The target is the archaeal 50S ribosomal protein L30, a component of the large ribosomal subunit. Its binding site is mostly loop, taking in residues 10–14, 30–32 and 120–131, and mixes arginine and lysine with nonpolar side chains. An 88-residue minibinder meets it mainly through helices 2 and 3.

Target sequence: MALLLVLNLHGAINSPGPVRKALEELKVARRFSASVVTDDPNTVGMLKLCKDFVAWSDLDADFLASLLKKRGMVTETKELDAASLKELGFKSHEEMAGRMLKEGLRLTAVGGIRPYFRLAPPKGGFRRSMRRQASENGILGKNPKLEEIVRRMM

Starting binder sequence: QVDSFEEVAEAAEEFAEEDEDYHILLSSFIEDLEAALAEPDSEERREYLRELIEELREFIKWYEEDPDEGEEEFIEQLKFILEFAASQ

All structures and binding outcomes here are computed, not measured. Each trial makes replacements in the working design, the best binder so far, and is compared with it.

## Trial 1: position 55

Problem: What is the predicted verdict on E55→W?

Solution: Neutral, so E55 stays. On helix 3, E55 forms a salt bridge with target R31. Tryptophan lies against that arginine instead, while binder S28 gains a hydrogen bond to it and F29 loses contact. These exchanges may roughly cancel.

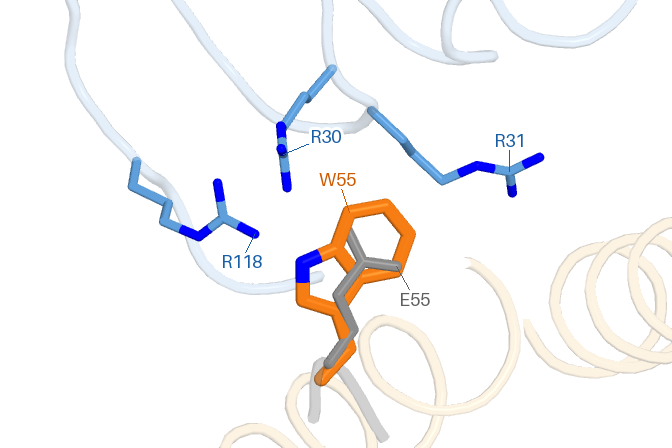
E55→W beside target R30, R31 and R118, with the old side chain gray, the new one orange and target residues blue. These views use one predicted model apiece and draw its polar contacts as dashes; the description keeps to bonds found in a majority of the models.

## Trial 2: positions 29 and 54

Problem: Is the F29→L/E54→D variant predicted to bind more strongly than the working design?

Solution: Yes, and both replacements are carried forward. F29 on helix 2 rests against target R31, which the smaller leucine only grazes. Position 54 on helix 3 has no lasting target contact with either acid. The contacts do not explain the gain, and neither replacement can be credited alone.

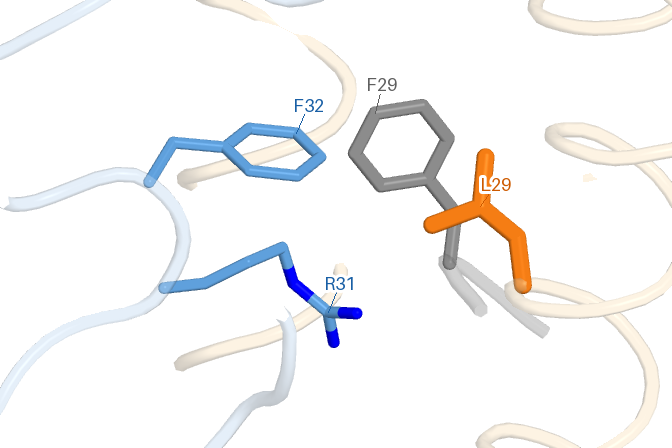
F29→L near target R31 and F32.

## Trial 3: positions 3 and 31

Problem: Is D3→R/E31→K expected to favour or disfavour binding?

Solution: It disfavours binding in the model and is dropped. Loop position 3 makes no stable target contact either way. On helix 2, however, E31's salt bridge with target R131 gives way to a lysine beside a like charge. Binder D21, Y22 and L25 also lose contacts with target G124 or F126. Repulsion is a plausible cause, though it is not tested separately.

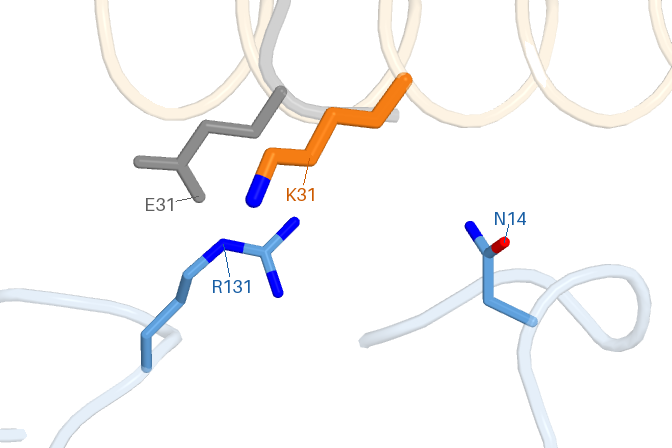
E31→K near target N14 and R131.

## Trial 4: position 48

Problem: Does Y48→N make the predicted binder–target association less stable?

Solution: Yes, so Y48 stays. Both side chains reach from helix 3 to target I13, but with asparagine present, binder A35 loses its own contact with I13. A small polar amide probably covers this nonpolar residue less well than an aromatic ring.

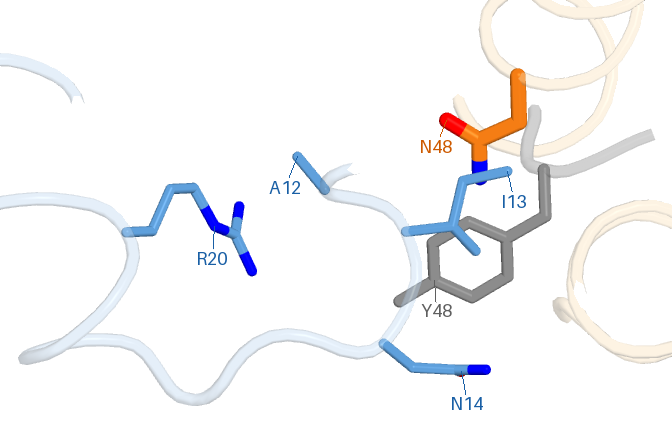
Y48→N near target A12, I13, N14 and R20.

## Trial 5: position 24

Problem: How does I24→F fare in the prediction?

Solution: It is beneficial and joins the working design. From helix 2, isoleucine contacts target F126, R127, R128 and M130. Phenylalanine keeps these and adds S129, although binder D21 loses touch with R127. The broad ring seems to fit this stretch of loop more fully.

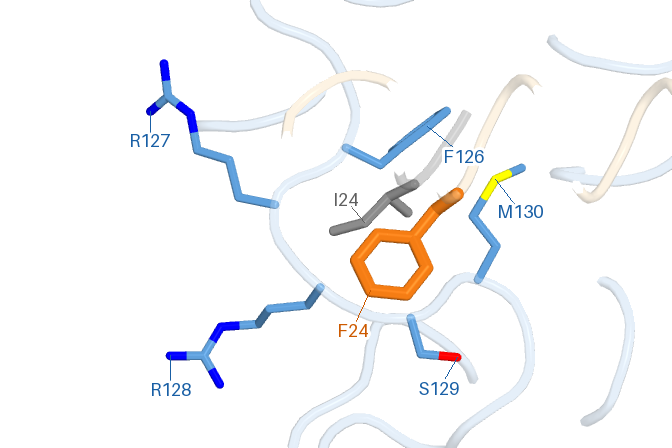
I24→F beside the target loop from F126 to M130.

## Trial 6: positions 29, 55 and 58

Problem: Is the L29→V/E55→D/E58→Y variant a stronger predicted binder than the working design?

Solution: No, it is about equivalent and is not kept. Valine, like leucine, only brushes target R31. D55 forms salt bridges with target R30 and R31, where E55 reaches just R31. Also on helix 3, position 58 trades its salt bridge with target R118 for a hydrogen bond to R71 and contact with A120. Binder E71 loses its salt bridge with target K123. Gains and losses may offset each other.

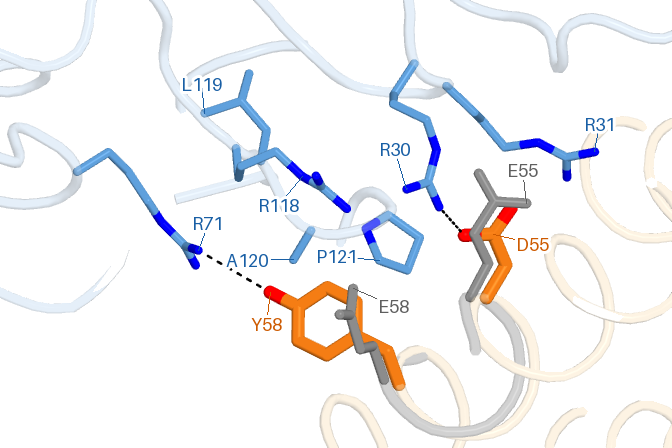
E58→Y and E55→D near target R30, R31, R71, R118 and A120.

## Trial 7: position 86

Problem: Does A86→E favour or disfavour binding in the model?

Solution: It does neither, and A86 stays. Neither side chain at this helix 4 position holds a target contact, so the added charge has no evident partner. The salt bridge from binder E71 to target K123 disappears again, suggesting that it contributes little.

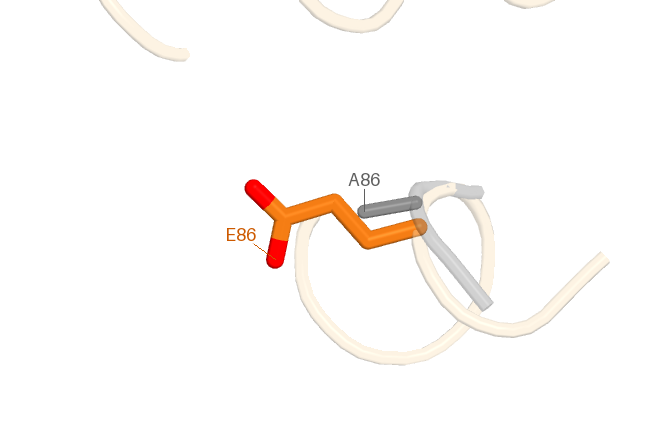
A86→E, with no target residue close enough to be drawn.

## Trial 8: positions 24, 58 and 63

Problem: Does F24→L/E58→W/Y63→M make the modelled association less stable?

Solution: Yes, far less stable, and all three are discarded. Leucine gives up the ring's contacts along target F126–S129, touching only M130 and R131. W58 lies against target R71 and R118–A120 and hydrogen-bonds to the L119 backbone, but forfeits the R118 salt bridge. On helix 3, M63 still touches target P121, yet lacks tyrosine's K123 contact and hydrogen bond to the P122 backbone. Binder Y22 and L25 also shift partners. The grip on the long target loop appears disturbed, though no single replacement can be blamed.

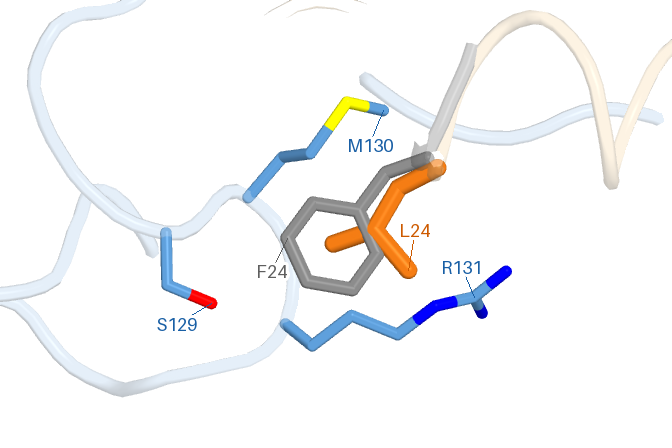
F24→L near target S129, M130 and R131, with the old binder laid onto the new pose.

## Trial 9: positions 24 and 52

Problem: What is the computed verdict on F24→Y/L52→F?

Solution: Neutral, so the working design stands. Tyrosine preserves phenylalanine's contacts along target F126–M130, suggesting that either ring suits this loop. On helix 3, L52 only skims target R31, and the bulkier F52 finds no lasting target partner.

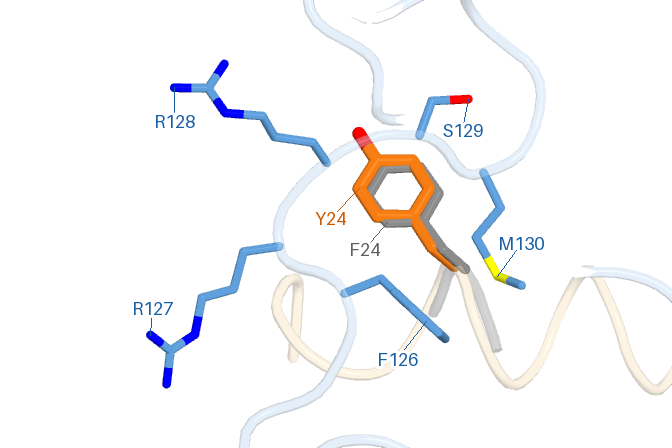
F24→Y beside target F126 through M130.

## Trial 10: positions 48, 55 and 59

Problem: Is the Y48→K/E55→D/F59→I variant expected to bind more strongly than the working design?

Solution: No, more weakly, and it is set aside. K48 still touches target I13, but binder A35 loses that contact, as it does with N48. D55 again pairs with target R30 and R31. I59 on helix 3 keeps phenylalanine's partners, target F32 and P121, yet nearby binder W62 loses its hydrogen bonds to P121 and K123. Removing the two rings may cost more than is recovered by new hydrogen bonds from binder S28 to target H10 and R31.

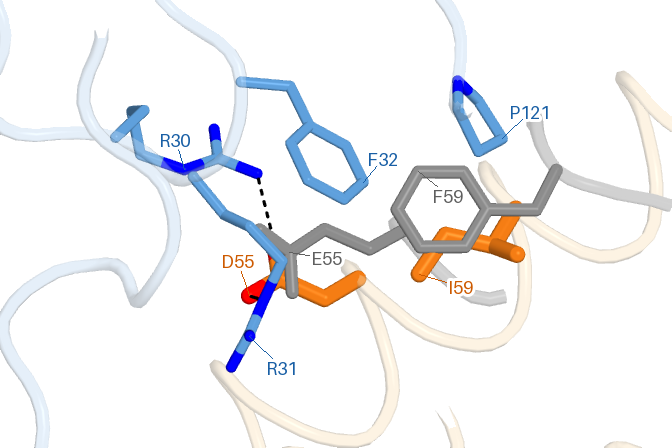
F59→I and E55→D near target R30, R31, F32 and P121.

## Trial 11: positions 32 and 36

Problem: Is D32→N/A36→E predicted to favour or disfavour binding?

Solution: It strongly disfavours predicted binding and is dropped. On helix 2, D32 touches target I13 and forms a salt bridge with R31, while A36 sits at the edge of I13. The variant cannot be placed reliably on the target, so its contacts are unknown. Losing the charge at 32, or putting a larger, charged residue beside I13, could be responsible.

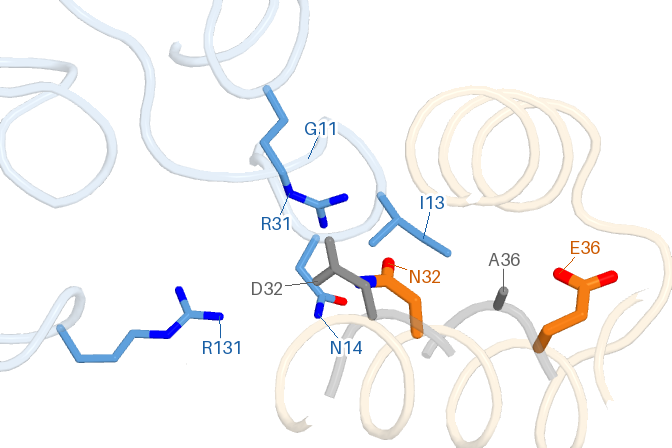
D32→N and A36→E near target I13, R31 and R131, with the variant laid onto the earlier design's pose.

## Trial 12: positions 9, 55 and 71

Problem: Does A9→R/E55→D/E71→D make the computed association less stable?

Solution: No, it becomes more stable, and all three are carried forward. Position 9 on helix 1 has no sustained target contact before or after. On helix 4, shortening E71 removes its salt bridge with target K123. D55 now pairs with target R30 and R118 as well as R31, and binder Y48 gains a hydrogen bond to target R20. An acid nestled among arginines is an appealing explanation, but E55→D is never tested alone and also appears in neutral and weaker variants.

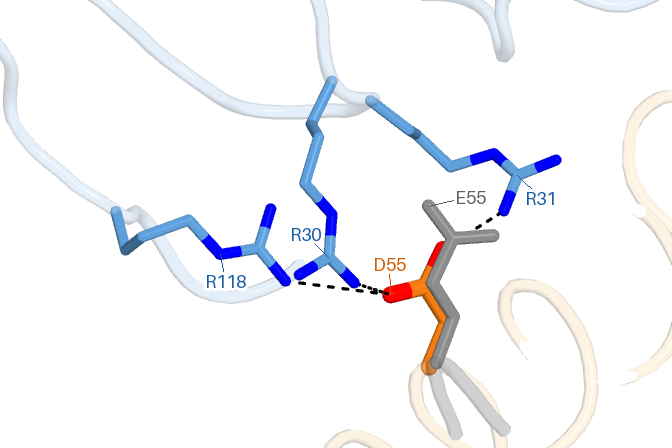
E55→D among target R30, R31 and R118.

## Trial 13: position 68

Problem: What verdict does the model give on D68→E?

Solution: Neutral, and D68 stays. This binder loop residue only brushes target K123. The longer glutamate keeps the charge and also grazes G124, apparently too lightly to matter.

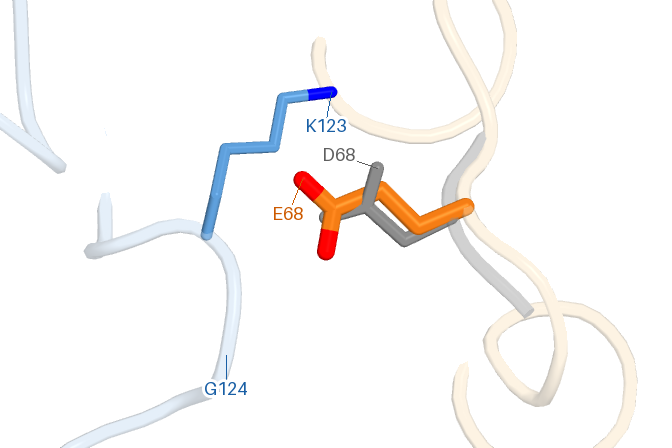
D68→E near target K123 and G124.

## Trial 14: position 62

Problem: Is the W62→K variant a stronger predicted binder than the working design?

Solution: No, it is weaker, so W62 stays. From helix 3, tryptophan lies against target A120, P121 and K123, hydrogen-bonding to the P121 backbone and, through its own backbone, to K123. Lysine still touches A120 and P121 but loses those bonds and brings positive charge near target R71. Binder Y63 also loses its K123 contact. Poorer fit and repulsion probably outweigh a new salt bridge from binder D68 to K123.

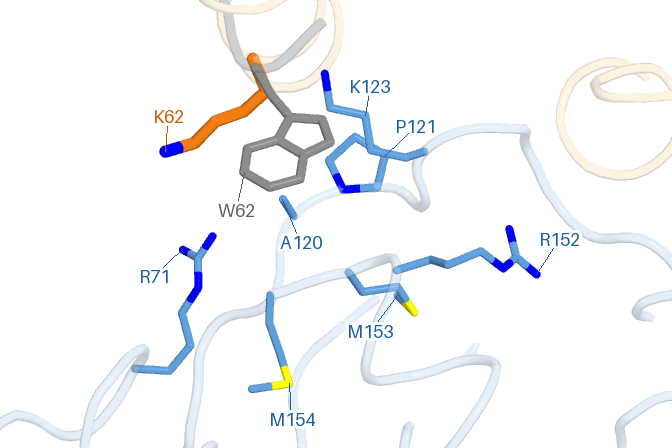
W62→K near target R71, A120, P121 and K123.

## Trial 15: positions 62 and 74

Problem: Does W62→K/F74→V favour or disfavour predicted binding?

Solution: It disfavours it, and neither replacement is kept. K62 again sits near target R71, now retaining only A120 among tryptophan's partners. Position 74 on helix 4 has no persistent target contact either way. New salt bridges, from binder D32 to target R131 and binder D71 to target K123, do not appear to compensate. Since W62→K is unfavourable alone, it is the likely cause.

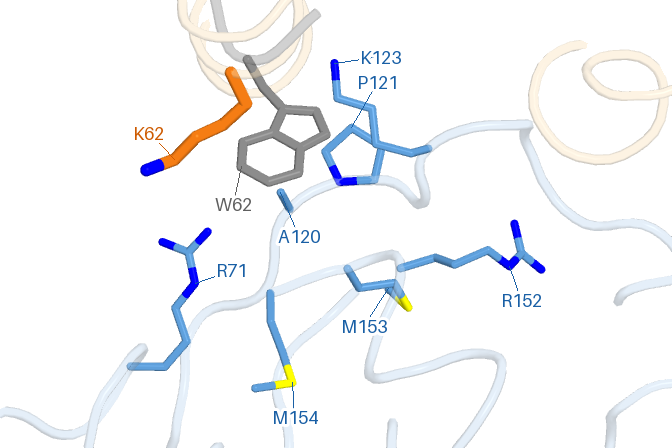
W62→K in the double variant, near target R71, A120, P121 and K123.

## The resulting design

The best design overall comes from trial 12 and carries A9→R/I24→F/F29→L/E54→D/E55→D/E71→D. It is predicted to bind far better than the start, with a confidently modelled interface.

Final binder sequence: QVDSFEEVREAAEEFAEEDEDYHFLLSSLIEDLEAALAEPDSEERREYLRELIDDLREFIKWYEEDPDEGDEEFIEQLKFILEFAASQ

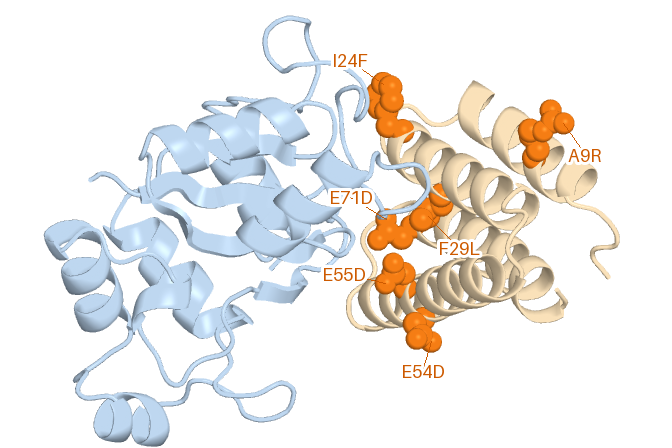
The whole final complex, with the target pale blue, the binder pale orange and side chains that differ from the start as orange spheres.

## What this target wants

The predictions favour aromatic side chains against the target's loops: phenylalanine or tyrosine at binder position 24 along R127–M130, tyrosine at 48 beside I13, and tryptophan at 62 against A120–K123. Binder F59 and Y63, both touching target P121, also look worth keeping, though they are replaced only in combinations. Binder Y22 and L25, never varied, add contacts with target G124–F126.

The predictions also favour acids facing the target's arginines: binder E31 to R131, D32 to R31, D55 to R30, R31 and R118, and E58 to R118. The evidence here comes mostly from combined replacements, and position 55 also tolerates tryptophan.

Avoid positive charge near target R131 or R71, replacing the interface rings with smaller or charged side chains, and the D32→N/A36→E pair. Added charge at binder position 86 or a longer acid at 68 brings no predicted benefit.